# Designing a minibinder against a bacterial four helix bundle protein

The starting design is a helical minibinder of 78 residues that lays its third helix along the target, a bacterial four helix bundle protein.

Target sequence: MTTIVNAPIDLRDRTLIFAKDIIKFVKPIQTDLLTRSITSQLLRAATSIGANFIEAKNASSKRDFRNKVFISKKEASETMYWLQLCEEFSSNPELLRLQKECKEIILILQKIVTTLKT

Starting design: MSKKERLKFLLEELIALVRQNLPDDPEYGKRLRELAAETERALDDYNAADPDGDIDEEWIDLITKYHQLAEAAEMILA

The predicted pose of the binder on its target:
Amino acid sequence: MTTIVNAPIDLRDRTLIFAKDIIKFVKPIQTDLLTRSITSQLLRAATSIGANFIEAKNASSKRDFRNKVFISKKEASETMYWLQLCEEFSSNPELLRLQKECKEIILILQKIVTTLKT
Amino acid sequence: MSKKERLKFLLEELIALVRQNLPDDPEYGKRLRELAAETERALDDYNAADPDGDIDEEWIDLITKYHQLAEAAEMILA
Repeated sequence: MTTIVNAPIDLRDRTLIFAKDIIKFVKPIQTDLLTRSITSQLLRAATSIGANFIEAKNASSKRDFRNKVFISKKEASETMYWLQLCEEFSSNPELLRLQKECKEIILILQKIVTTLKT
Repeated sequence: MSKKERLKFLLEELIALVRQNLPDDPEYGKRLRELAAETERALDDYNAADPDGDIDEEWIDLITKYHQLAEAAEMILA
């Protein structure tokens, strides 16, 4: 199912919902030192996607906006890495959904960066 | 119609077409491809009108809305 049909169009809201979904996903699996370490890194990266996108909305130029969106994309790429590591200790089907949503966010942010590279 | 107004109009049309979501209909796929391409050209024209100009929240909202719809269209057509 395409996520755009049922998801908010505002990318700010979409990245916030994604971060909230990550929080809900990690809460029940923070059971030992290893899982807390990995999920802590996941939380930092995932919440930074939206935080950096909000900073991009405060940009003063097209170049400044592009650069700040690029930072948000880097955080989304890092988030995917931590989500992949969660495969080692989670079989929750929500993990697959979060990976798919994260990939879509990465692709959207990359397209914005590519469009603005002049 | 201004370049901004044309982009807004095409984005509304693209939202409606994406929501129909008829990937098995070849005429739908053709229309979606054509509308997405026309919307991209309108975006390029809007961006080119003031290439070193200031940005504002509306410009950001239009740019990001287009790219979300374009990605959704690509996923439907895949």

Binder helix 3 runs from target K57 and F65, past I112 and I108, toward I4 near the target's N-terminus. The binder loop leading into this helix meets the target around A59 to K62. All structures and outcomes here come from structure prediction, and no binding is measured. Each design is compared with the incumbent, the best design so far.

## The C-terminal half of helix 3 and its surroundings

What does Q68V do in binder helix 3?

Result: The calculation strongly favors it, and this design becomes the incumbent. Glutamine lies against target L11 and I108 and hydrogen-bonds to R14 and the backbone of I9. Valine gives up those bonds and nestles among target I9, L11 and I108, suggesting that a compact nonpolar group suits this patch better than an amide.

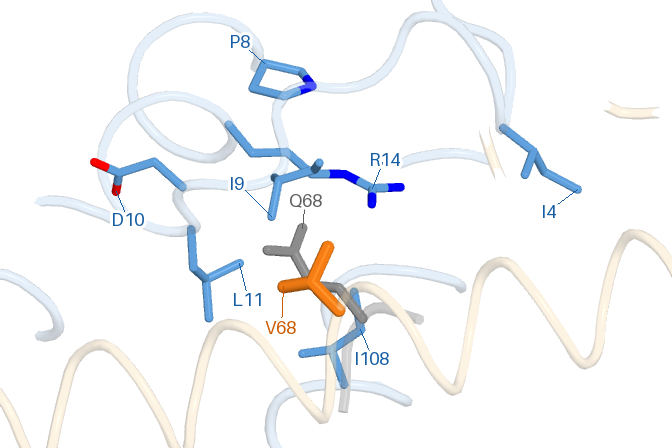
Q68V is shown with the old side chain in gray, the new one in orange, and target residues including I9, L11, R14 and I108 in blue. Only one of the repeated predictions is pictured each time, with dashes for its possible hydrogen bonds; only those that persist from model to model count as bonds in the text.

How does N21Y fare in the loop after binder helix 1?

Result: Predicted stability is about the same, so the incumbent stays. Asparagine touches target V5, and tyrosine also reaches M1. Contact with the very end of the chain seems to add little.

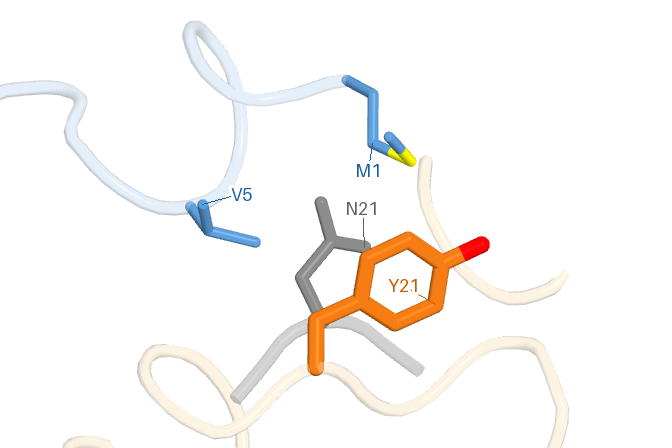
N21Y is shown beside target M1 and V5.

What happens with K65A in binder helix 3?

Result: The calculation has no real preference, and K65 remains. Lysine rests on target I9, which alanine only grazes. A backbone hydrogen bond between binder I55 and target S60 also disappears, at no evident cost.

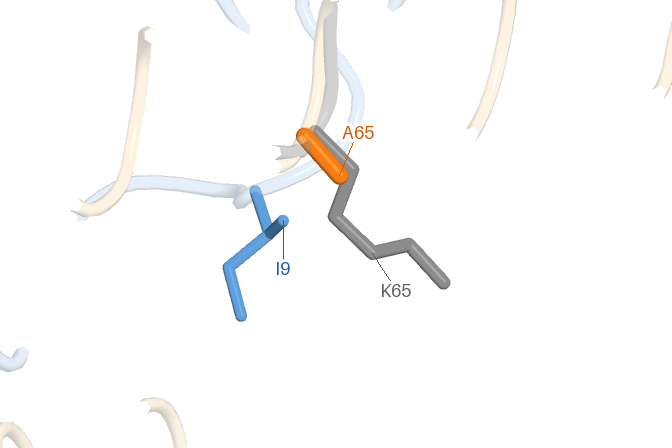
K65A is shown beside target I9.

What is the effect of E74D near the binder's C-terminus?

Result: It is neither favored nor disfavored, and is not kept. Both acids form a salt bridge with target K111, so the shorter one apparently has enough reach.

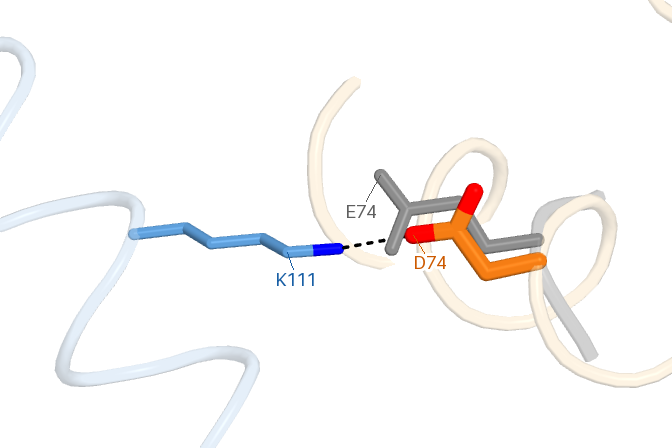
E74D is shown with target K111.

How does the complex respond to H67L in binder helix 3?

Result: The substitution is predicted to destabilize it greatly, so H67 stays. Both side chains contact target K111 and I112, but leucine cannot make histidine's hydrogen bond to T115. Binder T64 also loses target I112, and binder E71 loses its salt bridge to K111. Histidine may therefore help hold this stretch of helix in place.

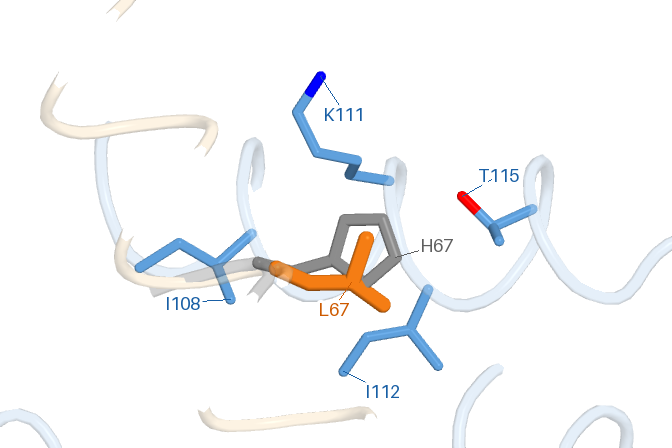
H67L is shown among target I108, K111, I112 and T115.

What does M75F do at the end of binder helix 3?

Result: The prediction hardly moves, and methionine is retained. Either residue leans on target I4. Neither the aromatic ring nor a new contact between binder R19 and target I9 brings an apparent advantage.

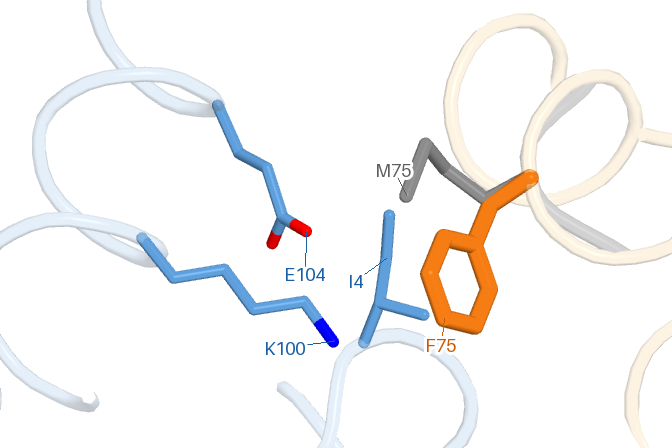
M75F is shown with target I4, K100 and E104.

## The entry and middle of helix 3

What comes of D54L in the binder loop before helix 3?

Result: The two designs are about level in the calculation, so D54 stays. Both residues merely brush target S60, which probably leaves leucine little surface to bury.

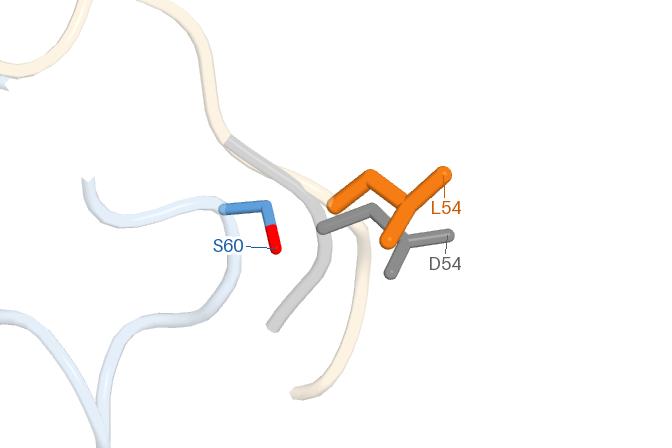
D54L is shown near target S60.

How does T64Y fare in the middle of binder helix 3?

Result: It is disfavored by the calculation and dropped. Threonine fits against target F53, F65 and I112, and tyrosine adds L11 and R12. Some contacts form elsewhere, including a salt bridge from binder D61 to target R12. However, binder I15 leaves target I9, and binder N47 and I55 lose hydrogen bonds to target K62 and S60, respectively. The bulky ring may shift how the whole binder sits.

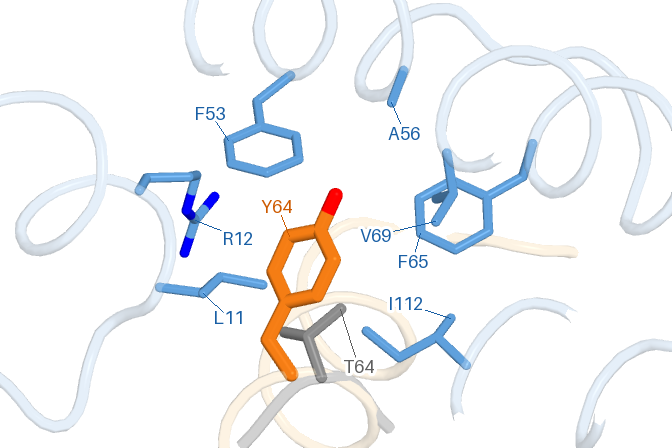
T64Y is shown with target residues including L11, R12, F53, F65 and I112.

What happens with V68I in binder helix 3?

Result: Isoleucine is predicted to destabilize the complex, so valine is kept. Both touch target I9, L11 and I108, but binder T64 now loses target F65 and binder L69 loses target I9. Together with the glutamine result, this suggests a nonpolar site with little spare room.

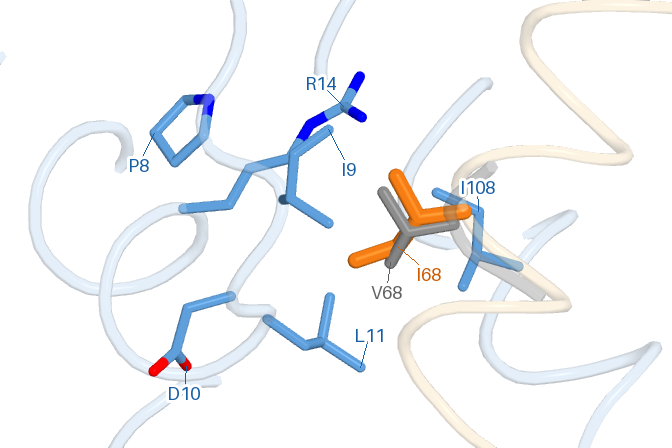
V68I is shown with target residues including I9, L11 and I108.

What is the effect of I60V early in binder helix 3?

Result: Computed stability is essentially unchanged, and the incumbent stands. The smaller valine still reaches target K57 and F65. The neighboring binder loop gains a salt bridge from D52 to target R63 while losing contacts with target S60 and K62.

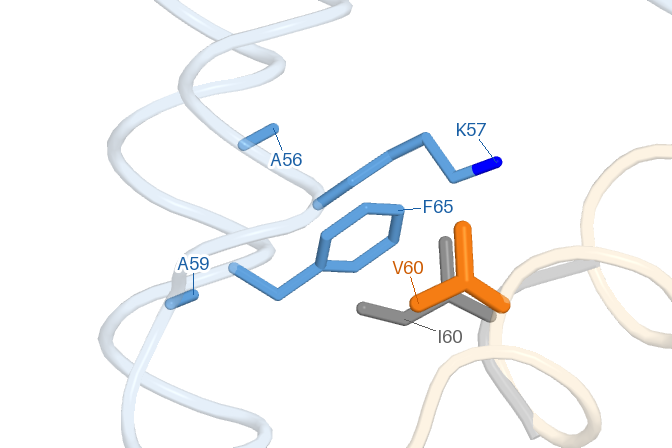
I60V is shown among target A56, K57, A59 and F65.

What does W59D do one position earlier in the binder?

Result: The calculation is largely indifferent, and W59 remains. Tryptophan covers target K62, F65 and L116, whereas aspartate makes no lasting contact. Binder I55 also loses some packing, while binder N47 gains a hydrogen bond to the backbone of target T115. The contacts do not explain why so large a change is tolerated.

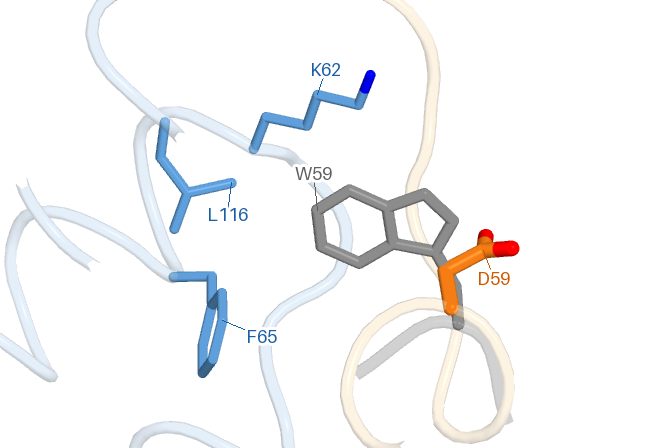
W59D is shown with target K62, F65 and L116.

## The loop facing target K62 and its flanking helices

How does the complex respond to I55H in the binder loop?

Result: A large destabilization is predicted, and the substitution is set aside. Isoleucine spreads across target A59, S60, S61, K62 and F65, its backbone hydrogen-bonded to that of S60. Histidine hydrogen-bonds to the backbones of S61 and K62 but touches only those residues. The new polar bonds seem a poor trade for the broader fit.

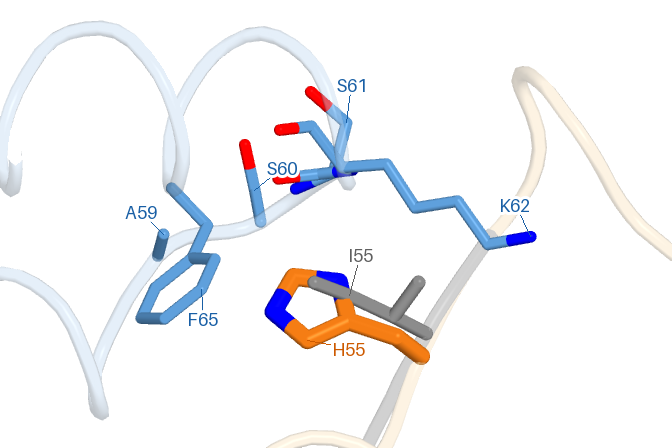
I55H is shown among target A59, S60, S61, K62 and F65.

What comes of D50V earlier in the same loop?

Result: It is predicted to stabilize the complex greatly, and joins Q68V in the incumbent. Valine keeps the backbone hydrogen bond to target K62 and adds packing against that lysine. Binder D52 also settles onto K62 and hydrogen-bonds to its backbone, although binder I55 loses its bond to target S60 and its contact with F65. Lysine's long hydrocarbon stem can accept a nonpolar partner, which may help seat the loop.

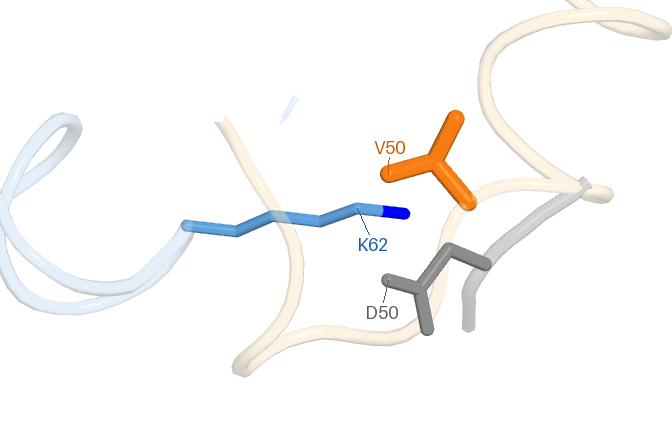
D50V is shown beside target K62.

What happens with G29R in binder helix 2?

Result: It makes little predicted difference and is not carried forward. Neither residue has a persistent contact with the target, which is probably why.

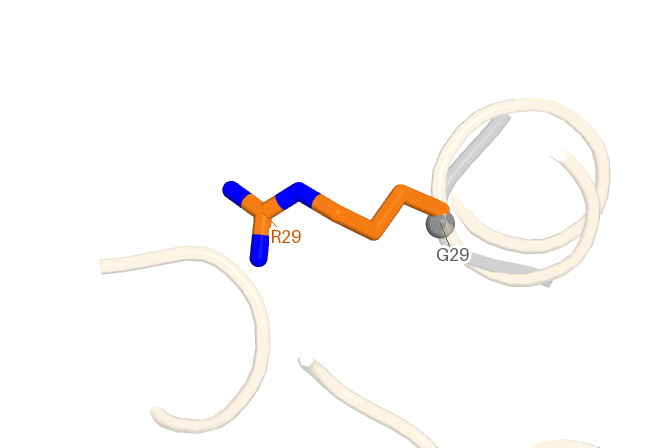
G29R is shown with no target residue close enough to draw.

How does I55Y fare in the binder loop?

Result: The calculation strongly disfavors it, so I55 stays. Tyrosine keeps the contacts with target A59 through K62 and adds a hydrogen bond to the backbone of A59. Farther along, binder T64 trades target F65 for L11, and binder E57 pairs with target R12. Histidine also separates T64 from F65, so a polar ring at position 55 may unsettle the adjoining helix.

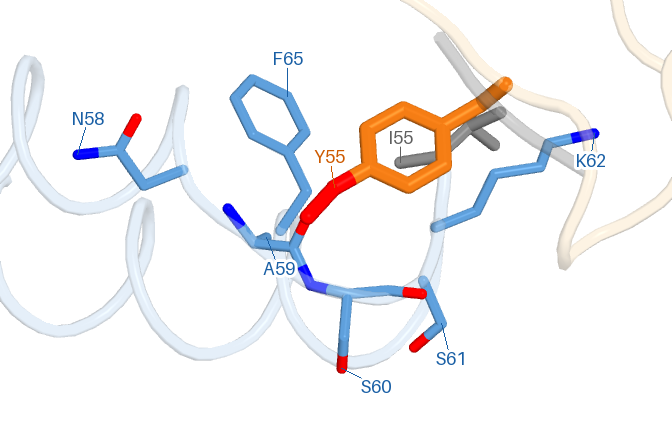
I55Y is shown with target residues including A59, S60, S61, K62 and F65.

What is the effect of D52Q in that loop?

Result: The change is about neutral in the calculation, and D52 is retained. Glutamine loses aspartate's side-chain hydrogen bonds to the backbones of target K62 and R63. Packing on K62 and the backbone-to-backbone bond survive, and these may be what matters here.

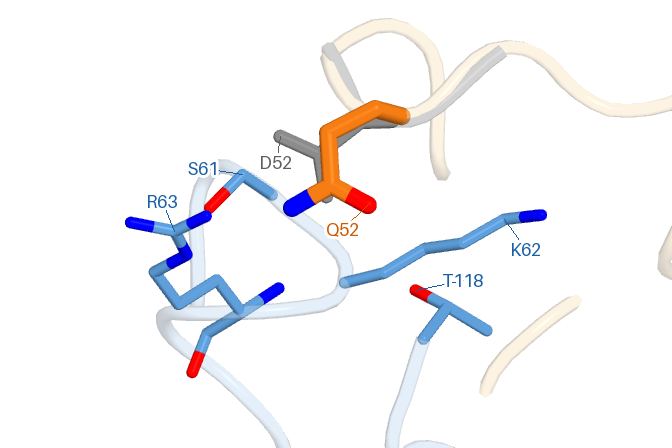
D52Q is shown with target S61, K62, R63 and T118.

What does E71V do in binder helix 3?

Result: It is favored by the calculation and enters the incumbent. Glutamate lies on target L107 and I108 and forms a salt bridge with K111. Valine packs against all of them, suggesting that nonpolar contact is worth more here than the charge pair. Binder E74 still supplies a salt bridge to K111.

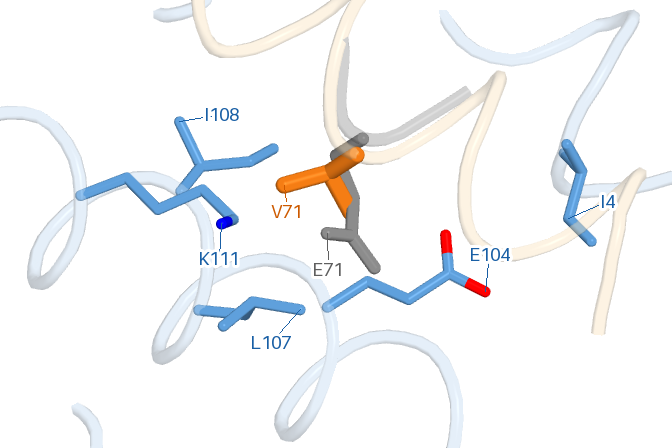
E71V is shown with target residues including L107, I108 and K111.

## The whole interface

The best design overall carries D50V, Q68V and E71V, and the calculation strongly favors it over the start.

Final design: MSKKERLKFLLEELIALVRQNLPDDPEYGKRLRELAAETERALDDYNAAVPDGDIDEEWIDLITKYHVLAVAAEMILA

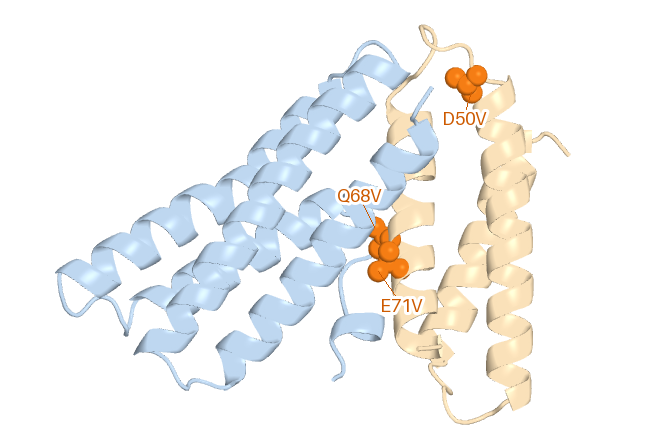
The final complex is shown with the target in pale blue, the binder in pale orange, and the side chains of D50V, Q68V and E71V as orange spheres.

What does this target want from a binder?

The predictions favor compact nonpolar side chains in two regions. On binder helix 3, V68 fits target I9, L11 and I108, while V71 covers target L107, I108 and K111. In the preceding binder loop, V50 and I55 pack around target K62, supported by backbone hydrogen bonds from binder positions 47, 50 and 52.

Between these regions, the predictions prefer the binder's small T64 against target F53 and I112, and its H67 hydrogen-bonded to target T115. Either acid serves at binder position 74, and positions 21, 29, 52, 54, 59, 60, 65 and 75 each tolerate the one substitution tried.

The choices the predictions disfavor are histidine or tyrosine at binder position 55, tyrosine at 64, leucine at 67, glutamine or isoleucine at 68, and the original acids at 50 and 71. At these sites, a close fit appears to matter more than simply adding contacts.